# Binding a greasy patch edged with charge on an ASCH domain

How can a small protein cover exposed hydrocarbon while accommodating the charged groups beside it? That is the problem at this site on an ASCH domain-containing protein from Bacillota, where leucines and isoleucines lie among acidic side chains and lysines. The binder is a 65-residue minibinder that presents two helices.

Target sequence: MKCLTIMEPYATLIALGNKRIETRSWKTSFRGRIAIHASKNINKASKEDCLIAEYLTILQPDYIQLAKDKKTVYNFDFGKVVAYADLVDCVQMKVLTDEHAVLSNGLKVEGDELLFGNFEPGRYAWILENVEKVEAAGEVVKGRLGLWNLEV

Starting binder: MIDKEFLDFFKKTLKEQFKKISNVIDKYISGEIDSKEFSEKLSRRLENLYAFLEFQKEVIEAANE

Co-folded model of the target and the binder:
Amino acid sequence: MKCLTIMEPYATLIALGNKRIETRSWKTSFRGRIAIHASKNINKASKEDCLIAEYLTILQPDYIQLAKDKKTVYNFDFGKVVAYADLVDCVQMKVLTDEHAVLSNGLKVEGDELLFGNFEPGRYAWILENVEKVEAAGEVVKGRLGLWNLEV
Amino acid sequence: MIDKEFLDFFKKTLKEQFKKISNVIDKYISGEIDSKEFSEKLSRRLENLYAFLEFQKEVIEAANE
Repeated sequence: MKCLTIMEPYATLIALGNKRIETRSWKTSFRGRIAIHASKNINKASKEDCLIAEYLTILQPDYIQLAKDKKTVYNFDFGKVVAYADLVDCVQMKVLTDEHAVLSNGLKVEGDELLFGNFEPGRYAWILENVEKVEAAGEVVKGRLGLWNLEV
Repeated sequence: MIDKEFLDFFKKTLKEQFKKISNVIDKYISGEIDSKEFSEKLSRRLENLYAFLEFQKEVIEAANE
């Protein structure tokens, strides 16, 4: 099965249905079912995004918690497959304003979706549908760059 | 101690959320959205702001232990 490794919190946002468009600097001609794999690593920018109001409303209390030592806990399924989704289209981003992005197929992207990805012109929008969240914790899987083959 | 990075992020997020709330109000005043859509969008904005403020309050209270 084709698999895409995505940094948290964005992988979880896909699994929960809040994020429907994955954003990348590269495109694919592949269409079909893909596994969504959460990266083992999280960077400072992604940790900051977790605390933005729109993210925090979604992610608390299950994924974002305040520990007894007063540090934020980023409680994600790092390194695991978190969802399956249909990759139905891959289109280029053409225009970005404060209120919306416009894709090469004429689709306007607005609202919280703009906060959940990087919609700068020239990047690519990977359109996802029919998301199925993985409910049972699986094993940690080693991620790879690009759209890679997950062995079963 | 409460660090500068936390306070800078707090201020930045407040400014952004107030801008979004103001935008919803402006759209209603201009007639771009009706009262039903206004109530729905404003309620969601207030819910987001409350969740954020409650989290920041917990961080601040924890810093005093």

All structures and changes in binding here are computed, and none has been checked by measurement. Each round mutates the parent, meaning the best design so far, and is compared with it. Headings name binder residues.

## Glutamate in place of Val59

Q: Binder Val59, on the second helix, rests against target Leu66. How does an acid fare there?

A: Predicted affinity is lower, and no reliable binding arrangement emerges. A carboxylate is probably costly to bury against leucine. Valine stays.

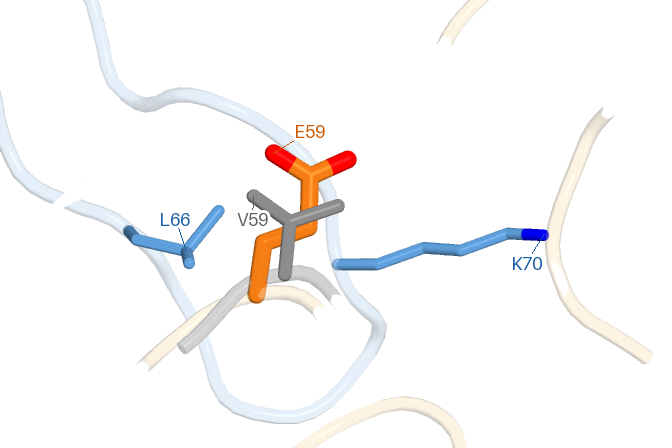
Glutamate in place of Val59 near target Leu66 and Lys70, with the old side chain gray, the new orange and target residues blue. Only one of the repeated predictions is pictured each time, with dashes for its possible hydrogen bonds; a bond that most other predictions lack is treated as absent in the text.

## Leucine in place of Phe55

Q: Binder Phe55, also on the second helix, contacts target Leu51, Leu56, Gln60 and Ile64. What does leucine do?

A: The modelled interaction gets weaker, and the binder's placement becomes uncertain. Leucine is hydrophobic but may be too small to span this patch. The parent stands.

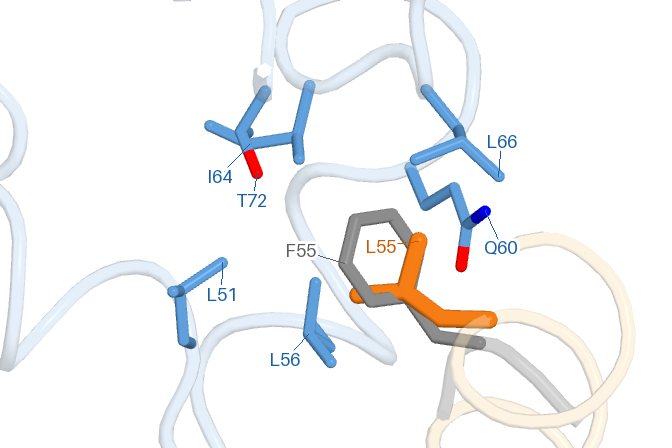
Leucine in place of Phe55, with target Leu51, Leu56, Gln60 and Ile64.

## Leucine in place of Asn23, lysine in place of Arg45, proline in place of Ala62

Q: Binder Asn23 grazes target Glu99, Arg45 forms salt bridges with target Glu54 and Asp112, and Ala62 meets target Lys70. What follows?

A: The variant scores below the parent, without a dependable docking, and is dropped. Proline could disrupt the second helix's end, though no mutation is isolated.

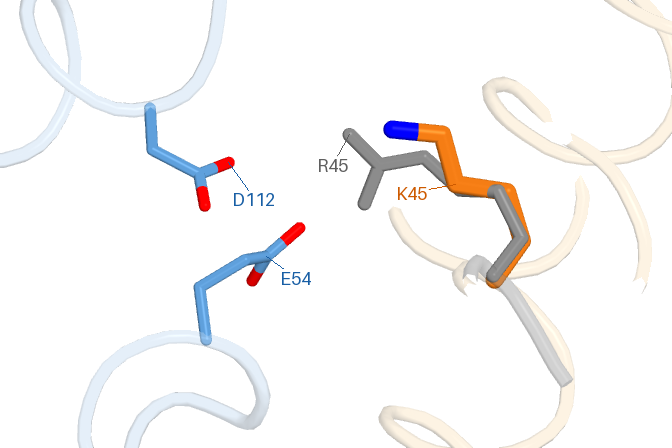
Lysine in place of Arg45, with target Glu54 and Asp112.

## Glutamine in place of Glu5, asparagine in place of Phe52, tyrosine in place of Phe55

Q: Binder Glu5 pairs with target Lys44, Phe52 covers target Ala53, and Phe55 occupies the leucine-lined patch. How does the trio compare?

A: It is predicted to destabilize the complex and is discarded. Its contacts are unresolved, but losing a charge pair and adding polarity to hydrophobic contacts could both contribute.

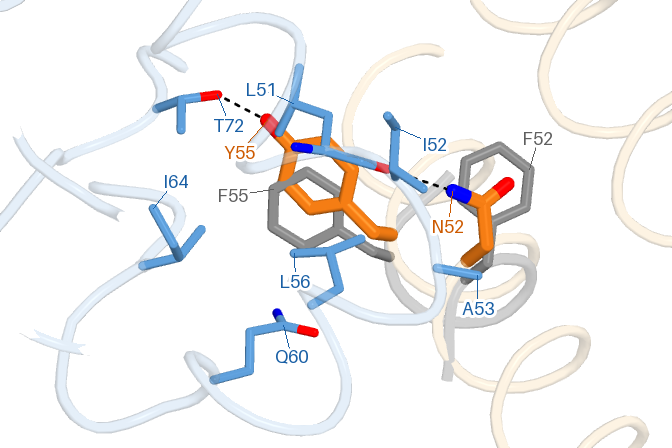
Tyrosine in place of Phe55 and asparagine in place of Phe52, near target Leu51, Ala53 and Leu56.

## Aspartate in place of Glu65

Q: The binder's last residue, Glu65, brushes target Lys70. What does a shorter acid change?

A: Predicted affinity is about the same. Aspartate makes no lasting target contact, suggesting that the original touch matters little. The parent stays.

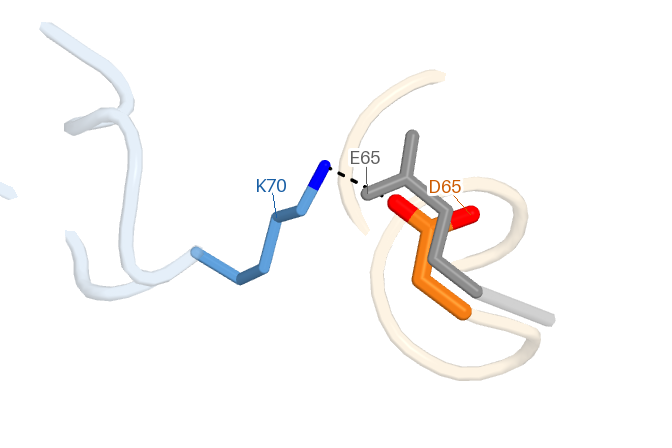
Aspartate in place of Glu65, with target Lys70.

## Tyrosine in place of Asn48, lysine in place of Glu58, glutamine in place of Glu65

Q: Binder Asn48 lies against target Ala53 and Glu54 and hydrogen-bonds to target Thr57. Binder Glu58 and Glu65 skim target Leu66 and Lys70, respectively. What is the result?

A: Predicted affinity is much higher, making this the parent. Binder Tyr48 contacts target Ala53, Glu54, Thr57 and Asp112, hydrogen-bonding to the last; the other two remain marginal. Tyrosine's reach may help, as may removing two negative charges near an acidic surface.

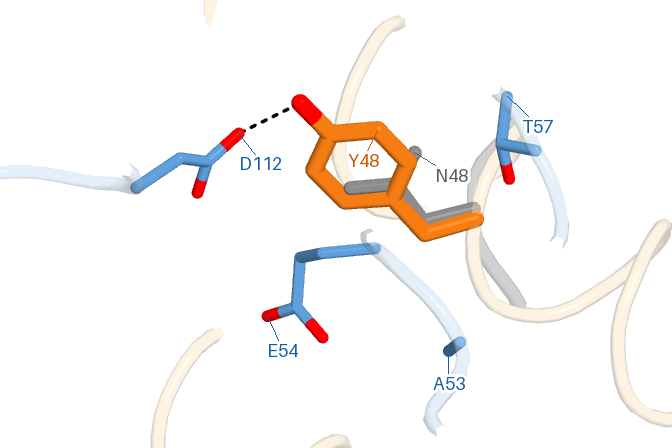
Tyrosine in place of Asn48, with target Ala53, Glu54, Thr57 and Asp112.

## Tryptophan in place of Phe55

Q: Binder Phe55 still sits on target Leu51, Leu56, Gln60 and Ile64. How does a larger ring fare?

A: The modelled interaction gets stronger, and the mutation is kept. Tryptophan retains those contacts and adds target Gln65, Leu66 and Thr72. Its broad indole probably covers the patch more completely.

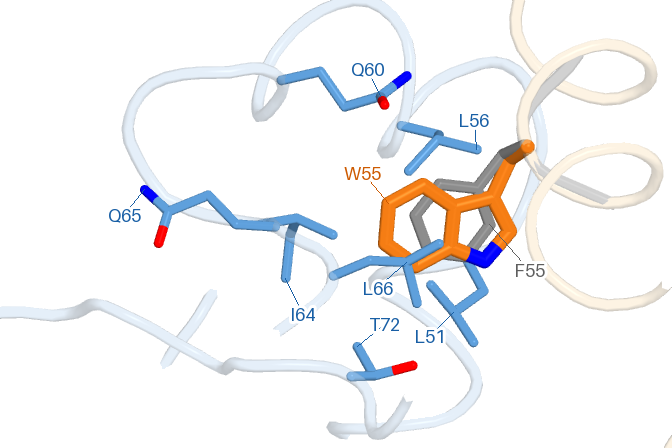
Tryptophan in place of Phe55, with target Leu51, Leu56, Gln60, Ile64, Gln65, Leu66 and Thr72.

## Lysine in place of Arg45, aspartate in place of Glu47, tryptophan in place of Phe52

Q: Binder Arg45 bridges target Glu54 and Asp112, Glu47 touches target Thr57, and Phe52 covers target Ala53. What do these chemically similar replacements do?

A: They score far below the parent and are dropped. No trustworthy complex emerges to show why; tryptophan might crowd the contact with target Ala53.

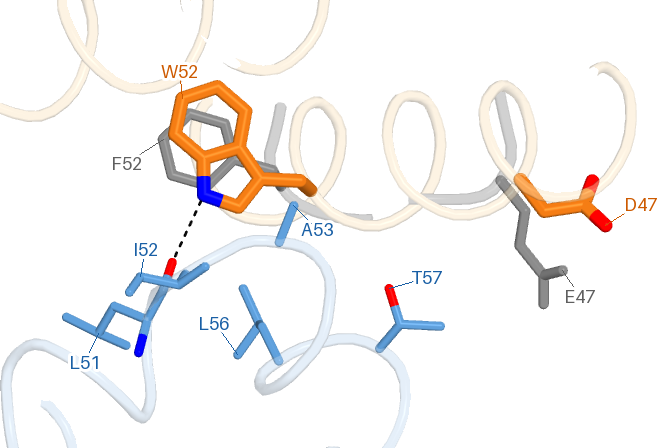
Tryptophan in place of Phe52 and aspartate in place of Glu47, near target Ala53 and Thr57.

## Valine in place of Lys20, isoleucine in place of Glu47, histidine in place of Gln65

Q: Binder Lys20, on the first helix, pairs with target Glu54. Binder Glu47 touches target Thr57, while binder Gln65 has no steady partner. What happens?

A: Predicted affinity is much lower and the docking is uncertain, so the parent stays. Valine cannot form the salt bridge, and both branched replacements may weaken their helices.

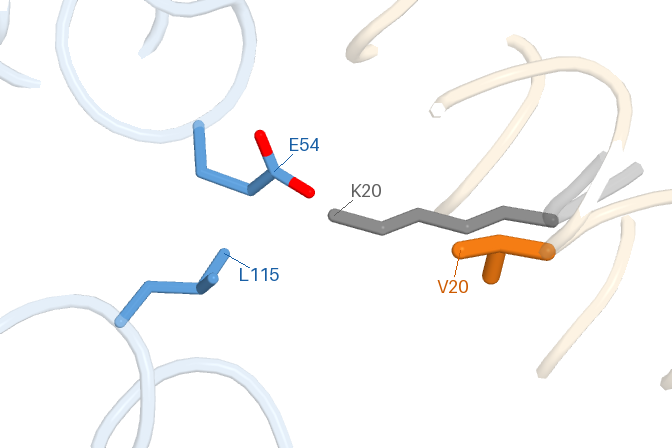
Valine in place of Lys20, with target Glu54 and Leu115.

## Arginine in place of Gln65

Q: Binder Gln65 has no persistent target contact. What does a positive charge do here?

A: The variant scores level with the parent and is not adopted. Arginine only grazes target Lys70, consistent with a tolerant chain end.

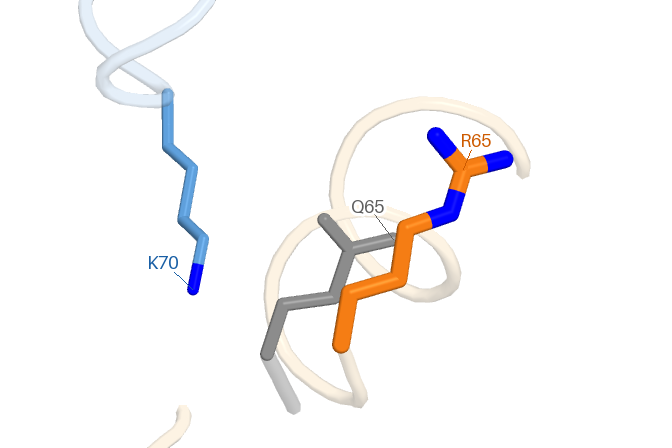
Arginine in place of Gln65, with target Lys70.

## Glycine in place of Met1, arginine in place of Phe9, leucine in place of Thr13

Q: Binder Met1 is free of the target. On the first helix, Phe9 contacts target Leu51 and Ile52, and Thr13 skims target Ala53. How do the mutations fare?

A: Together they are predicted to stabilize the complex and are carried forward. Binder Arg9 forms a salt bridge with target Glu48, Leu13 lightly touches target Leu51 and Ile52, and Gly1 stays free. The charge pair may help while leucine partly replaces the ring.

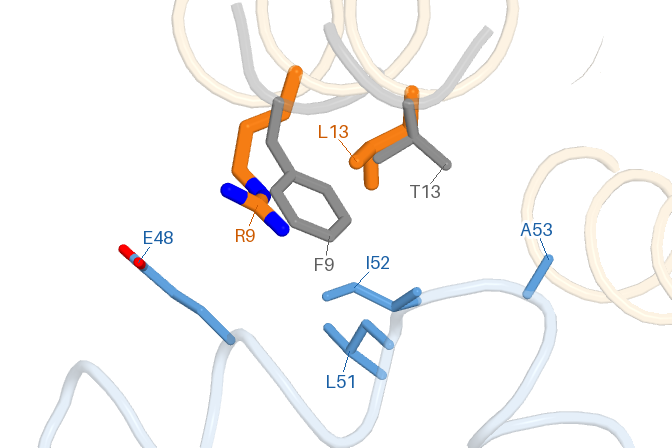
Arginine in place of Phe9 and leucine in place of Thr13, with target Glu48, Leu51, Ile52 and Ala53.

## Tyrosine in place of Gln17, tyrosine in place of Arg45, glutamine in place of Ala63

Q: Binder Gln17 touches target Ala53 and hydrogen-bonds to target Glu54. Binder Arg45 bridges target Glu54 and Asp112, and Ala63 brushes target Lys70. What results?

A: The modelled interaction gets much weaker, and the parent remains. Binder Tyr17 keeps only the alanine contact, Tyr45 merely grazes target Glu54, and Gln63 stays peripheral. Losing the hydrogen bond and both salt bridges probably leaves the target's acids poorly partnered.

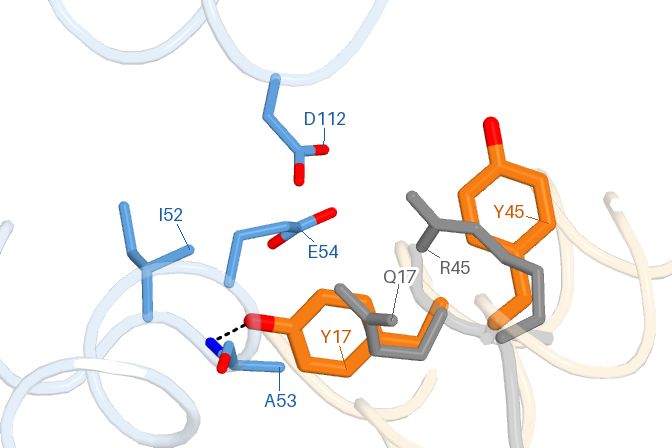
Tyrosine in place of both Gln17 and Arg45, with target Ala53, Glu54 and Asp112.

## Phenylalanine in place of Arg9, asparagine in place of Tyr48, phenylalanine in place of Trp55

Q: Binder Arg9 pairs with target Glu48, Tyr48 hydrogen-bonds to target Asp112, and Trp55 spans the hydrophobic patch. What does restoring the starting residues do?

A: Predicted affinity is far lower, so the parent stays. Binder Phe9 cannot form the salt bridge, Asn48 bonds to target Thr57 instead, and Phe55 loses target Gln65 and Thr72. Binder Arg45 also releases target Asp112. Only the ring swap at 55 has been compared alone, and it likely contributes.

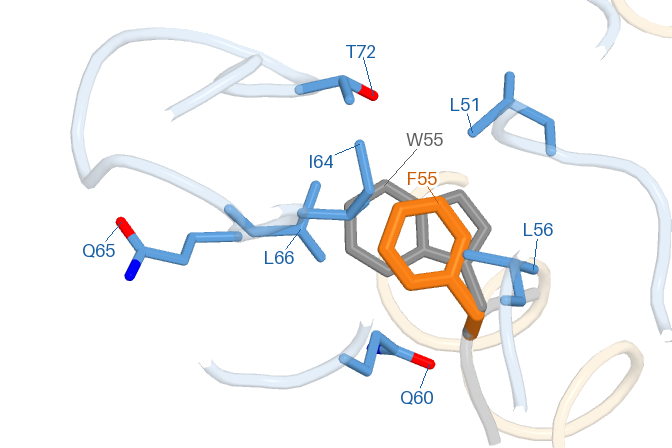
Phenylalanine in place of Trp55, with target Leu51, Leu56, Gln65 and Thr72.

## Aspartate in place of Glu5, phenylalanine in place of Tyr48, glutamine in place of Phe52

Q: Binder Glu5 now lies near the like-charged target Glu48, Tyr48 bonds to target Asp112, and Phe52 covers target Ala53. How does this set compare?

A: It scores far below the parent and is discarded. Binder Asp5 has no steady contact, Phe48 loses target Asp112, and Gln52 touches target Ala53 and hydrogen-bonds to its backbone. Binder Gln17 and Ala51 also lose packing contacts. The new bond may not repay the lost aromatic cover.

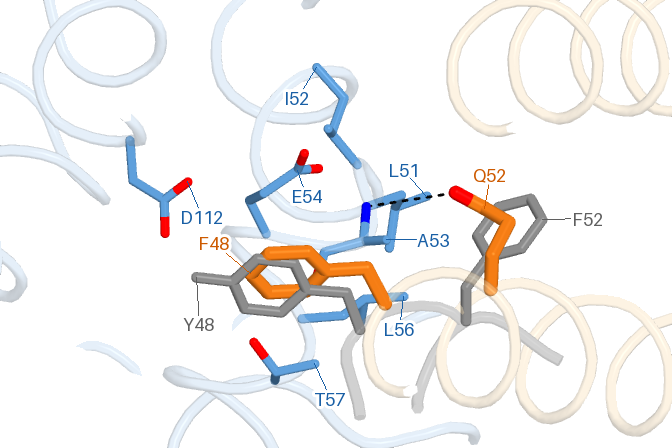
Phenylalanine in place of Tyr48 and glutamine in place of Phe52, with target Ala53, Thr57 and Asp112.

## Isoleucine in place of Arg45, lysine in place of Ala51, isoleucine in place of Phe52

Q: Binder Arg45 pairs with target Glu54 and Asp112, Ala51 sits against target Thr57, and Phe52 against target Ala53. What follows?

A: The combination is predicted to destabilize the complex greatly and is dropped. No clear docking emerges. Isoleucine cannot pair with acids, and lysine may not fit alanine's space.

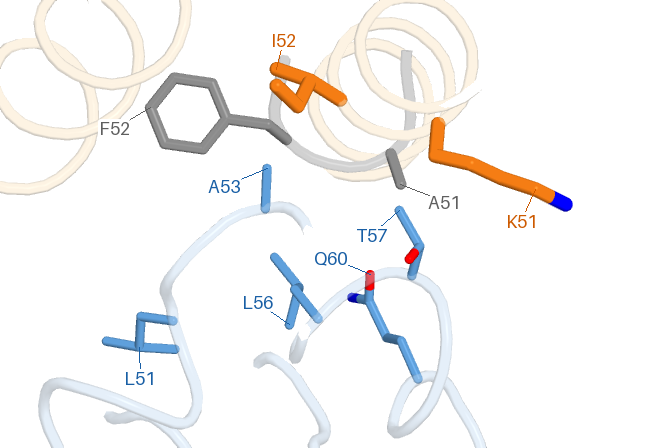
Lysine in place of Ala51 and isoleucine in place of Phe52, near target Ala53 and Thr57.

## Methionine in place of Leu13, lysine in place of Arg45, histidine in place of Tyr48

Q: Binder Leu13 skims target Leu51 and Ile52, while Arg45 and Tyr48 both engage target Glu54 and Asp112. What changes?

A: Predicted affinity hardly moves, and the parent stays. Binder Met13 remains marginal, Lys45 pairs only with target Glu54, and His48 contacts target Ala53, Glu54 and Thr57. The backbone of binder Ala51 gains a hydrogen bond to target Gln60, perhaps offsetting the lost Asp112 contacts. Lysine therefore need not explain the earlier losses.

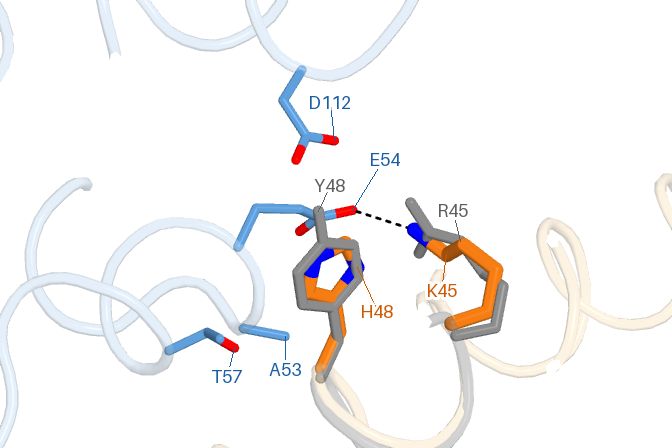
Histidine in place of Tyr48 and lysine in place of Arg45, with target Glu54, Thr57 and Asp112.

## Isoleucine in place of Leu42, asparagine in place of Tyr48, histidine in place of Tyr50

Q: Binder Leu42 and Tyr50 make no steady target contact, while Tyr48 touches target Glu54 and Thr57 and bonds to target Asp112. How does the variant fare?

A: It scores above the parent and replaces it. Binder Asn48 contacts target Ala53 and Glu54 and hydrogen-bonds to target Thr57, and the backbone of binder Ala51 bonds to target Gln60. Binder Ile42 and His50 stay off the interface. The contacts do not fully explain the gain, but tyrosine at 48 appears dispensable.

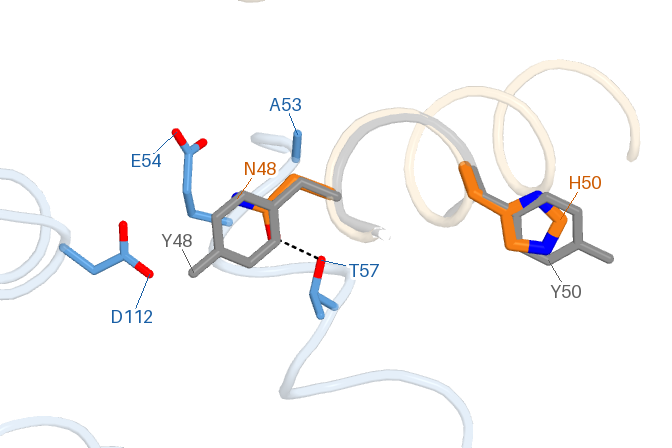
Asparagine in place of Tyr48 and histidine in place of Tyr50, with target Ala53, Glu54, Thr57 and Asp112.

## The resulting design

This last parent is the best overall, with a confidently modelled interface and predicted affinity far above the starting binder's.

Final binder: GIDKEFLDRFKKLLKEQFKKISNVIDKYISGEIDSKEFSEKISRRLENLHAFLEWQKKVIEAANQ

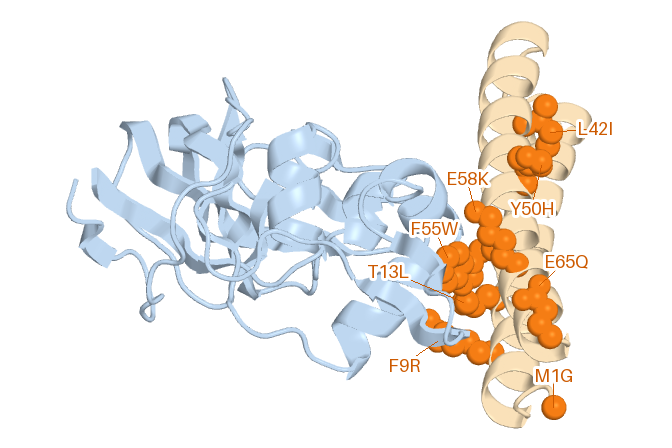
The final complex, with the target pale blue, the binder pale orange and side chains that differ from the start as orange spheres.

## What this target wants

The predictions favor a large aromatic at binder position 55, over target Leu51, Leu56, Ile64 and Leu66. Tryptophan outscores phenylalanine, which outscores leucine. Beside it, they favor nonpolar Val59 and, less certainly, Phe52 and a small Ala51. Every variant altering Phe52 scores lower, though each carries other mutations.

Target Glu54 appears to want positive charges and hydrogen-bond donors, supplied by binder Lys20, Arg45 and Gln17. Arg45 also reaches target Asp112, although lysine is tolerated in one combination. At the edges of the final model, binder Glu5 pairs with target Lys44, binder Lys27 with target Glu99, and binder Arg9 hydrogen-bonds to the backbone of target Glu48. Binder position 48 accommodates asparagine, tyrosine or histidine depending on context, and position 65 matters little.

The predictions argue against an acid at 59, a smaller side chain at 55, and combinations that strip target Glu54 of its charged partners.